An aspartate in a loop of the CDGSH iron-sulfur domain-containing protein from Flavobacterium sits at the center of this site, surrounded by the heavy-chain loops of an antibody Fv. The structures and changes in binding described here are all computed, and none is measured.

Target: MSKTKLTVTKNGFIKIDGDFEIVDQEGKVYDLQGRTALGLCRCGLSANKPFCDGAHRNGFEHEPTAFDLPPMKAK

Starting Fv: VH: QITLKESGPTLVKPTQTLTLTCTVSGFSLTNYQVHWIRQPPGKALEWLGVIFTDDRKNYNAAFMSRLTITKDNSKNQVVLTMNNMDPVDTATYYCARYDIFVLSSDYWGQGTLVTVSS VL: DIQMTQSPSSLSASVGDRVTITCKASQDVSIRLAWYQQKPGKAPKLLIYDVKRRHTGVPDRFSGSGYGTDFTFTISSLQPEDIATYFCQQLFSKTPTFGQGTKLEIK

In silico complex, binder last:
């Protein structure tokens, strides 16, 4: 089974591709209606949060480049 | 079944204002954006603008001075108004649904040819 | 505006042939590229979105690839019902733009 892939797009959304679940802050599940790919808002301007609706195209700018996170503390 | 249908005049004289109505069925305008696109005869499609679910609008800069898009969610109608029509605006005009989970125009109306001539 | 240039402008192929159409963007559009089919007298129909994802009901013979500025659309085995004009569209910038189209005919 391949991992679910999250892709941070230039000037845009986070694309989720694979087998996943989205829950709200109370743990209730969004019904994805069988979808296995979708975009999450990064710009804060979507009218359909948390999902991307293309609002980022009006001025949101970011050139994502992967970097290493700090090490976690070992126990 | 998802449908969109453009209606309005098919002949407009230069300088007049074009008003087209897109009537939608099978989906709610509170959940989907509608885009307007036109195709001049023998030429590429041109994106005109969008109305978002919350009534925000983005217009193609080339047309924004004379273009207005509005909607009435309860009537399932989106209205395109374009002022100061010119013969170069002769085109087939389409409205299209934009699905945010596809982030593209997934269903289009059949289009209506608008001819601008004296 | 980002200009989209398709190649070729037209082509003829036989049933069963592999057909390839390219689309070149004047600027980086990342993965934000769609392909449409437009049959004579009909509205465009979405085939491929985000470069390679087939829209619902689109046959497996249609595929897409590419990234950034260079994109390819392929029909693996041409069928008679595939006679149409094919367009790319970038959905990266503020004003989405379309390629000029590729007219596909059957020999």
């Amino acid at each position: 089974m391949s991992k679910t892939k999250l892709t941070v797009t230039k000037n845009g959304f986070i694309k989720i591709d694979g087998d996943f679940e989205i829950v709200d802050q109370e743990g209730k599940v969004y019904d994805l209606q069988g979808r296995t790919a979708l975009g999450l808002c990064r710009c804060g301007l979507s009218a359909n949060k948390p999902f991307c609706d293309g609002a980022h195209r009006n001025g949101f700018e970011h050139e994502p480049t992967a970097f290493d996170l700090p090490p976690m503390k070992a126990k | 079944q998802i449908t969109l249908k453009e209606s309005g005049p098919t002949l407009v004289k230069p300088t007049q204002t074009l008003t087209l109505t897109c009537t939608v069925s099978g989906f709610s305008l509170t959940n989907y954006q509608v885009h307007w696109i036109r195709q001049p005869p023998g030429k590429a499609l041109e994106w005109l603008g969008v109305i978002f679910t919350d009534d925000r609008k983005n217009y193609n800069a080339a047309f924004m001075s004379r273009l207005t898009i509005t909607k009435d969610n309860s009537k399932n109608q989106v209205v395109l108004t374009m002022n100061n029509m010119d013969p170069v605006d002769t085109a087939t005009y389409y409205c299209a649904r934009y699905d945010i989970f596809v982030l593209s125009s997934d269903y289009w109306g059949q289009g209506t040819l608008v001819t601008v001539s004296s | 505006d980002i200009q989209m240039t398709q190649s070729p402008s037209s082509l003829s192929a036989s049933v069963g042939d592999r057909v390839t159409i390219t689309c070149k963007a004047s600027q980086d559009v990342s993965i934000r590229l769609a392909w449409y089919q437009q049959k004579p007298g009909k509205a465009p129909k979405l085939l491929i979105y985000d470069v390679k994802r087939r829209h619902t009901g689109v046959p497996d013979r249609f595929s897409g690839s590419g990234y950034g500025t260079d994109f390819t659309f392929t029909i693996s085995s041409l069928q008679p019902e595939d006679i149409a004009t094919y367009f790319c569209q970038q959905l990266f910038s503020k004003t989405p733009t379309f390629g000029q189209g590729t007219k596909l005919e059957i020999k």

Binder residues carry H: or L: for the heavy or light chain, and target residues have no prefix. Numbering is sequential along each chain.

That aspartate, D53, starts out salt-bridged to H:R56 and flanked by H:F52, H:I100 and H:L103, while H:F101 lies against R35 and F51. The light chain covers K10, N11, F13, K15 and D17. The chains meet at R57, a helical residue that hydrogen-bonds to H:Y98 and the backbone of L:S93. Each candidate is built on and compared with the current lead, initially this Fv.

The first candidate combines R to S at position L:53 with F to D at position L:92, and the predicted effect is negative. In CDR-L2, L:R53 pairs with D17, and in CDR-L3, L:F92 rests on K10 and N11. The variant cannot be placed reliably on the target, so its contacts are unknown and neither replacement can be singled out.

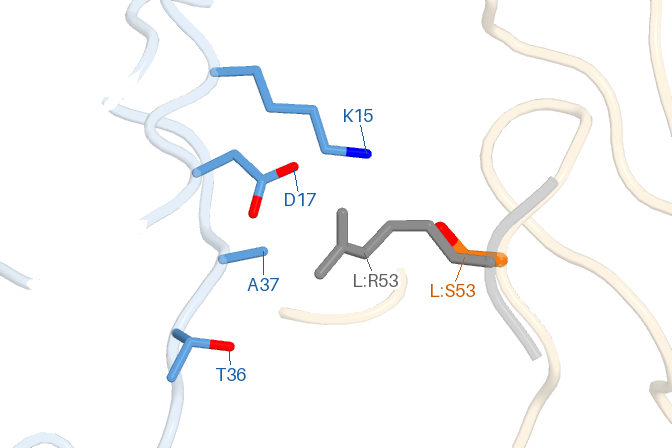
R to S at position L:53 near K15 and D17, with the old side chain gray, the new one orange and target residues blue. Only one of the repeated predictions is pictured each time, with dashes for its possible hydrogen bonds; only those that persist from model to model count as bonds in the text.

Pairing R to S at position H:56 with F to S at position H:101 is disfavored by the calculation. The arginine holds D53 and the L45 backbone, and the phenylalanine covers R35 and F51. Serine is probably too short for either job, though there is again no trustworthy model of the complex.

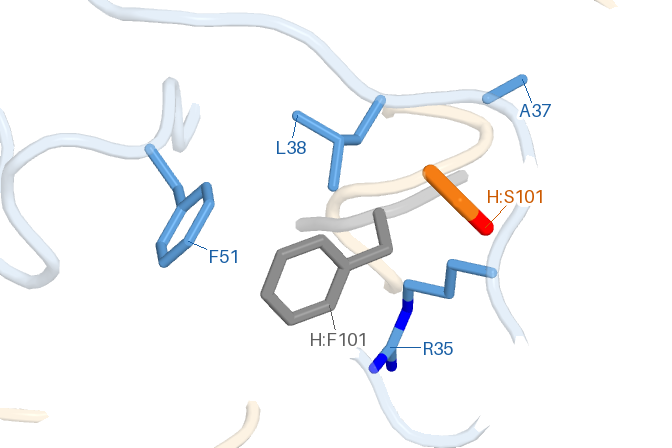
F to S at position H:101, beside R35, L38 and F51.

For P to L at position L:96, in CDR-L3, the predicted effect is positive. Proline only grazes R57, whereas the longer leucine packs against it. Elsewhere, H:F52 gains contact with G54, L:I31 reaches T9, and H:N58 hydrogen-bonds to the target's N58, so the benefit may partly reflect how the whole Fv settles. This becomes the current lead.

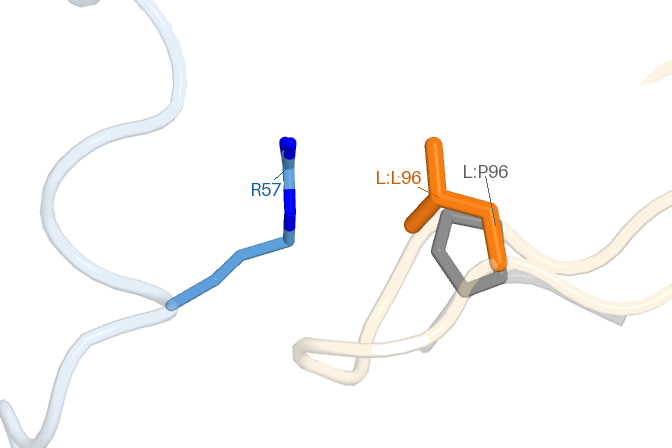
P to L at position L:96, next to R57.

The calculation favors R to Y at position L:53. Arginine forms a salt bridge with D17 but also puts a positive charge beside K15. Tyrosine hydrogen-bonds to D17 and lays its ring across the strand residues K15, D17 and A37. A neutral aromatic plausibly suits this mixed-charge patch because it adds packing without repelling the lysine. The replacement is carried forward.

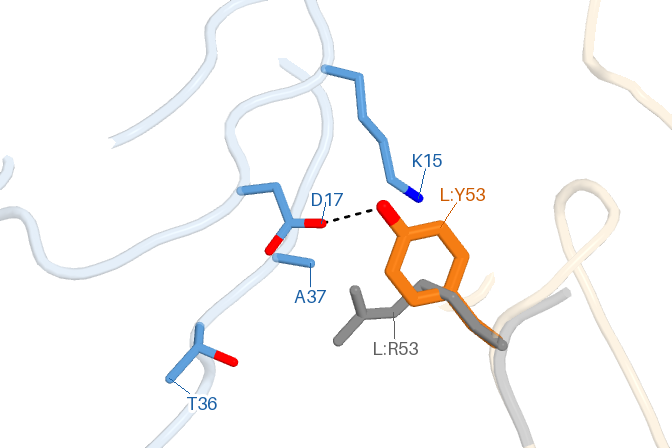
R to Y at position L:53, with K15, D17 and A37.

Y to N at position H:98, in CDR-H3, has a negative predicted effect. In the current lead the tyrosine only brushes D53, G54 and R57, and asparagine keeps no stable contact with the target. A new salt bridge between H:D99 and R35 does not compensate. Such light contacts explain little, although the ring may help support the loop.

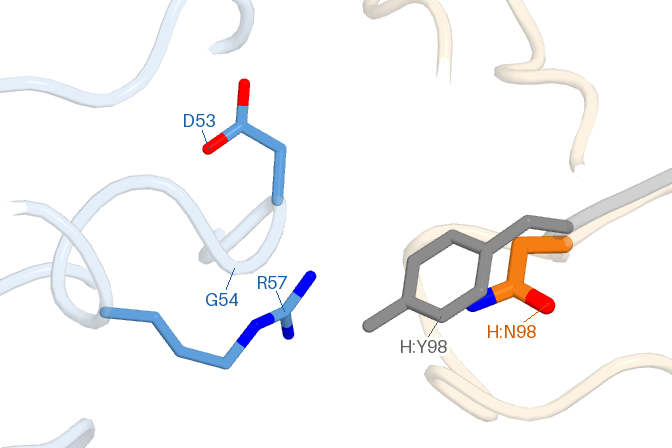
Y to N at position H:98, near D53, G54 and R57.

Together, I to Q at position H:100 and F to Y at position L:92 are disfavored. Glutamine retains the packing on N48 and D53 and adds hydrogen bonds to N48 and the C52 backbone. Tyrosine stays on K10 and exchanges packing on N11 for a hydrogen bond. Meanwhile H:T53 loses a hydrogen bond to N48, and L:D28 moves clear of the like-charged E63. The new bonds may not repay the cost of stripping water from polar groups, but the two replacements cannot be separated.

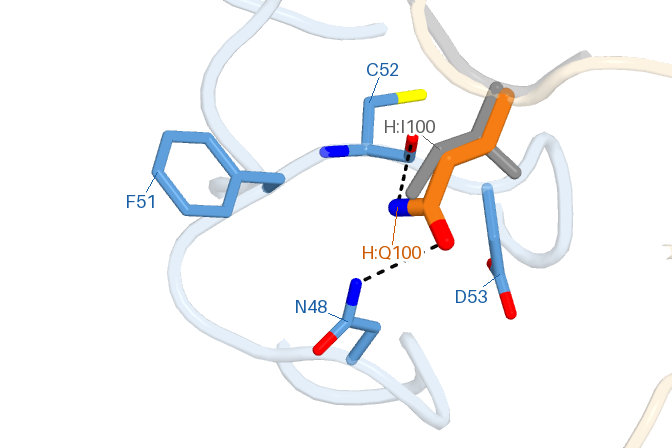
I to Q at position H:100, with N48, C52 and D53.

With L to N at position H:103 and R to E at position L:32, the predicted effect is positive. The leucine's packing on F13, C52 and D53 gives way to a hydrogen bond from asparagine to R57. In CDR-L1, glutamate keeps the arginine's contact with F13, hydrogen-bonds to the target's H56 and forms a salt bridge with R57.

R57 also gains hydrogen bonds to H:Y98 and the L:L91 backbone, while losing its bond to L:S93 and its packing with L:L96. The bond from H:T53 to N48 goes too. The likely gain is a polar, negatively charged pocket for R57, though the credit belongs to the pair. Both replacements join the current lead.

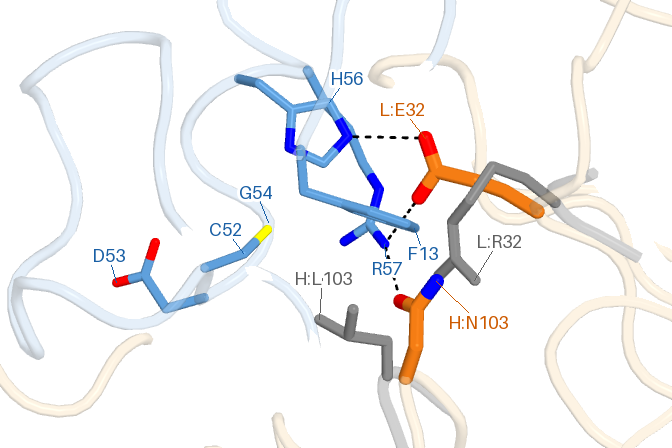
L to N at position H:103 and R to E at position L:32, with the target's F13, D53, H56 and R57.

F to D at position H:101 is strongly disfavored by the calculation. Aspartate stays against R35 and forms a salt bridge with it, but the ring's contact with F51 disappears. H:F52 also comes off D53 and G54, and H:I100 off N48. This suggests that the phenylalanine is a hydrophobic anchor for which a charge pair is no substitute.

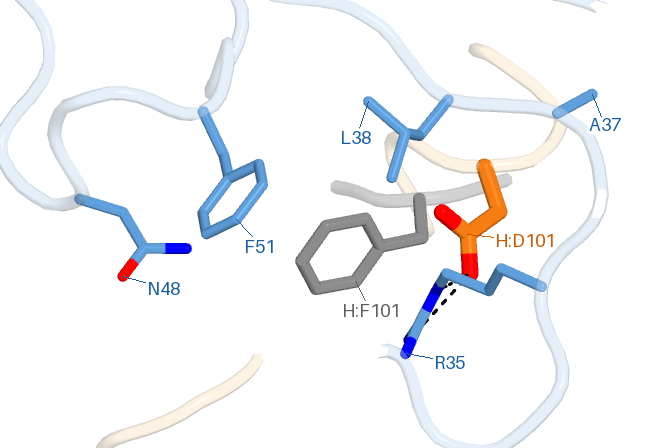
F to D at position H:101, near R35, N48 and F51.

On its own, F to D at position L:92 gives a negative predicted effect. Packing on K10 and N11 is traded for a salt bridge to K10, while L:D28 loses its own bridge to that lysine. The binder apparently gives up an aromatic contact just to hand K10 from one acid to another.

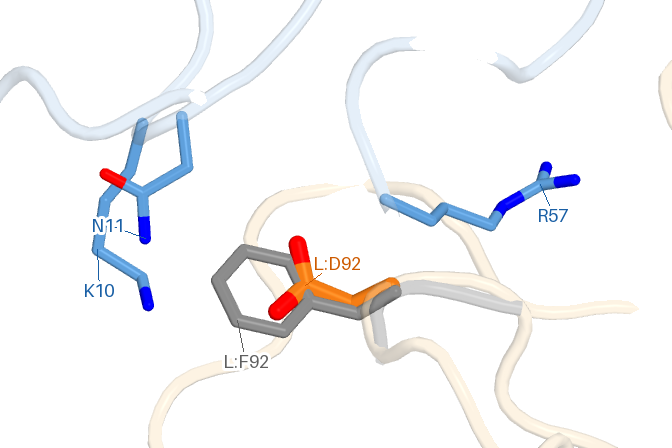
F to D at position L:92, beside K10 and N11.

The calculation disfavors I to F at position L:31, in CDR-L1. Isoleucine fits against the strand residues T9 and F13, whereas phenylalanine only skims T7 and T9. The larger, flat ring seems unable to use the space that suits a branched side chain.

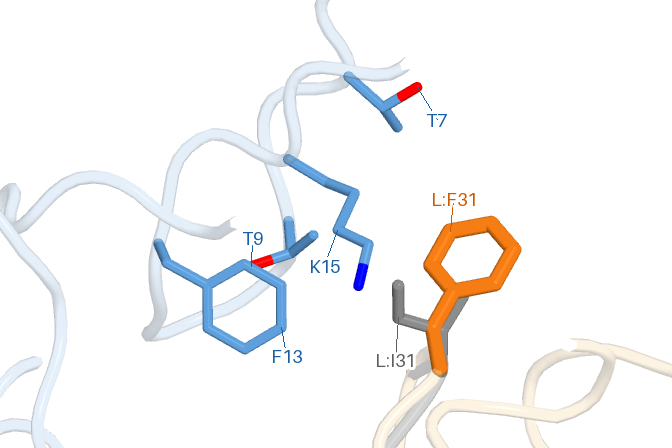
I to F at position L:31, with T7, T9 and F13.

Y to R at position L:53 restores the starting residue, and the predicted effect is negative. Arginine regains the D17 salt bridge and still touches A37, but lacks the tyrosine's packing on K15 and D17. As in the forward replacement, covering this patch appears to be worth more than the charge pair.

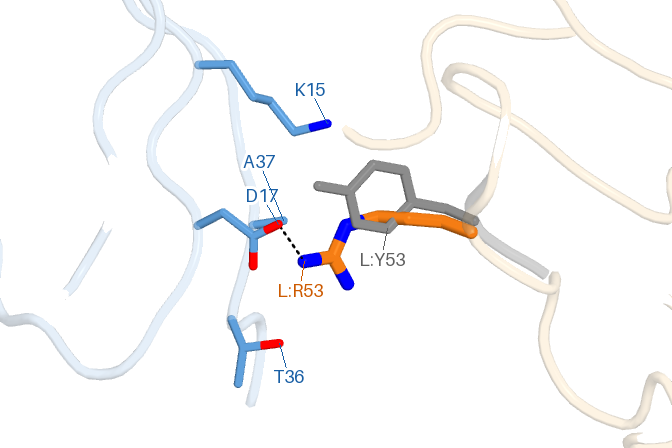
Y to R at position L:53, near K15, D17 and A37.

For F to N at position H:101, the predicted effect is large and negative. Asparagine touches R35 and L38 instead of R35 and F51, and H:D99 picks up a salt bridge to R35. Since a neutral side chain also fares badly here, the aspartate's charge is unlikely to be the whole problem. Both lose the ring and its contact with F51.

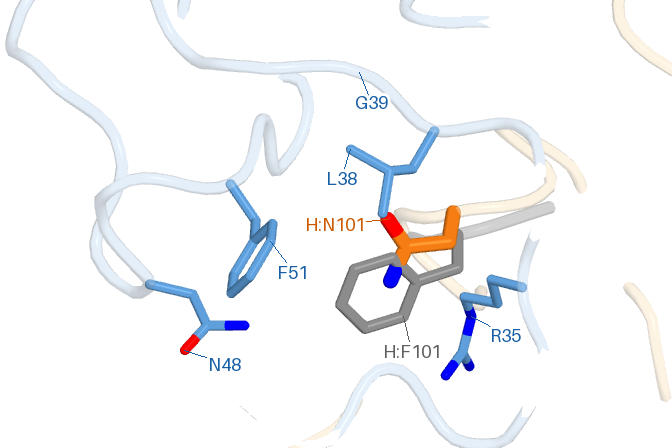
F to N at position H:101, with R35, L38 and F51.

A candidate with F to W at position H:52 and Y to R at position L:53 is disfavored. In CDR-H2, tryptophan swaps packing on D53 and G54 for a hydrogen bond to the D53 backbone. Arginine pairs with D17 but sits close to the like-charged K15, and L:L96 regains its packing on R57. The arginine is already disfavored alone, so this says little about the tryptophan.

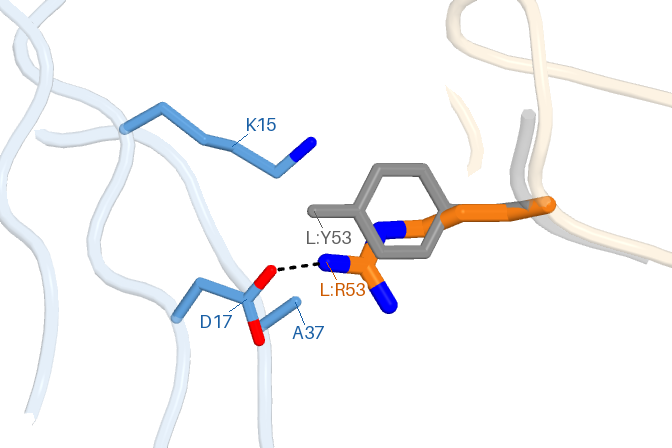
Y to R at position L:53, beside K15, D17 and A37.

Combining S to W at position L:93 with L to D at position L:96 has a strongly negative predicted effect. Both old residues are only in glancing contact with R57. Tryptophan reaches N11, G59 and E61, aspartate forms a salt bridge with R57, and L:K94 gains a backbone hydrogen bond to R57, while H:F52 leaves G54. These contacts do not account for so large a penalty. Loop strain or a buried charge might.

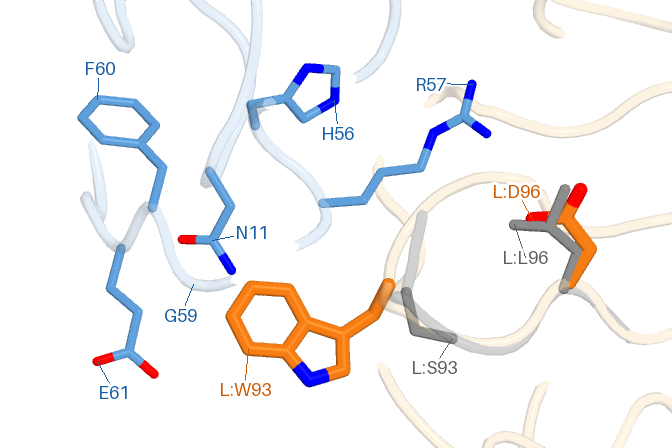
S to W at position L:93 and L to D at position L:96, with N11, R57, G59 and E61.

L to D at position L:91 is disfavored by the calculation. The backbone hydrogen bond to R57 persists, and aspartate adds packing and a salt bridge there, so the contacts alone give no reason for the result. With L:E32 already paired to R57, another acid may cost more to bury than it returns.

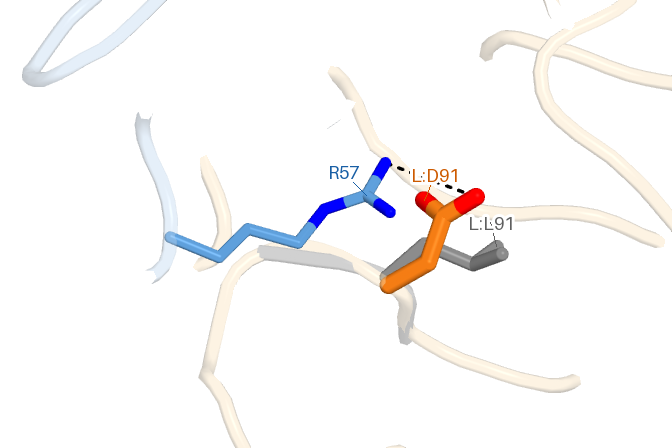
L to D at position L:91, next to R57.

The best design overall carries P to L at position L:96, R to Y at position L:53, L to N at position H:103 and R to E at position L:32. The calculation strongly favors it over the start, and its interface is modelled with confidence.

Final Fv: VH: QITLKESGPTLVKPTQTLTLTCTVSGFSLTNYQVHWIRQPPGKALEWLGVIFTDDRKNYNAAFMSRLTITKDNSKNQVVLTMNNMDPVDTATYYCARYDIFVNSSDYWGQGTLVTVSS VL: DIQMTQSPSSLSASVGDRVTITCKASQDVSIELAWYQQKPGKAPKLLIYDVKYRHTGVPDRFSGSGYGTDFTFTISSLQPEDIATYFCQQLFSKTLTFGQGTKLEIK

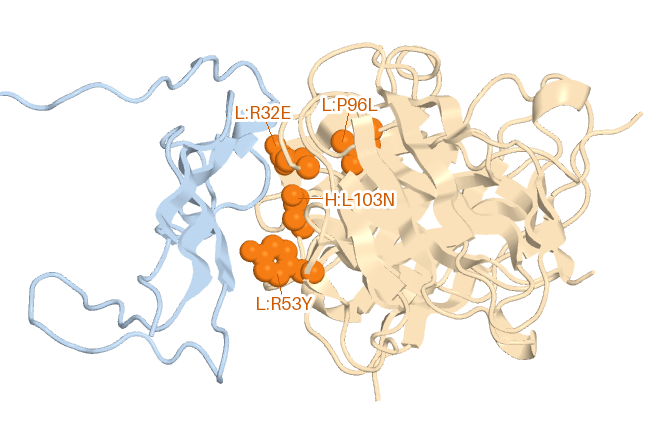
The final complex, with the target pale blue, the binder pale orange and side chains that differ from the start as orange spheres.

Against this target, the predictions favor aromatic side chains on the patches around the site: phenylalanine at H:101 over R35 and F51, tyrosine at L:53 across K15, D17 and A37, and phenylalanine at L:92 over K10 and N11. Isoleucine at L:31 suits T9 and F13. For R57 they favor glutamate at L:32 together with asparagine at H:103, with tyrosine kept at H:98 and leucines at L:91 and L:96. D53 remains held by H:Q33, H:F52, H:R56 and H:I100, although no candidate tests these singly.

The predictions argue against small polar residues at H:101, a bulky ring at L:31, a positive charge beside K15 and further acids around R57 once it has a partner. Above all, avoid trading a well-packed ring for a salt bridge, which lowers predicted binding at H:101, L:53 and L:92 alike.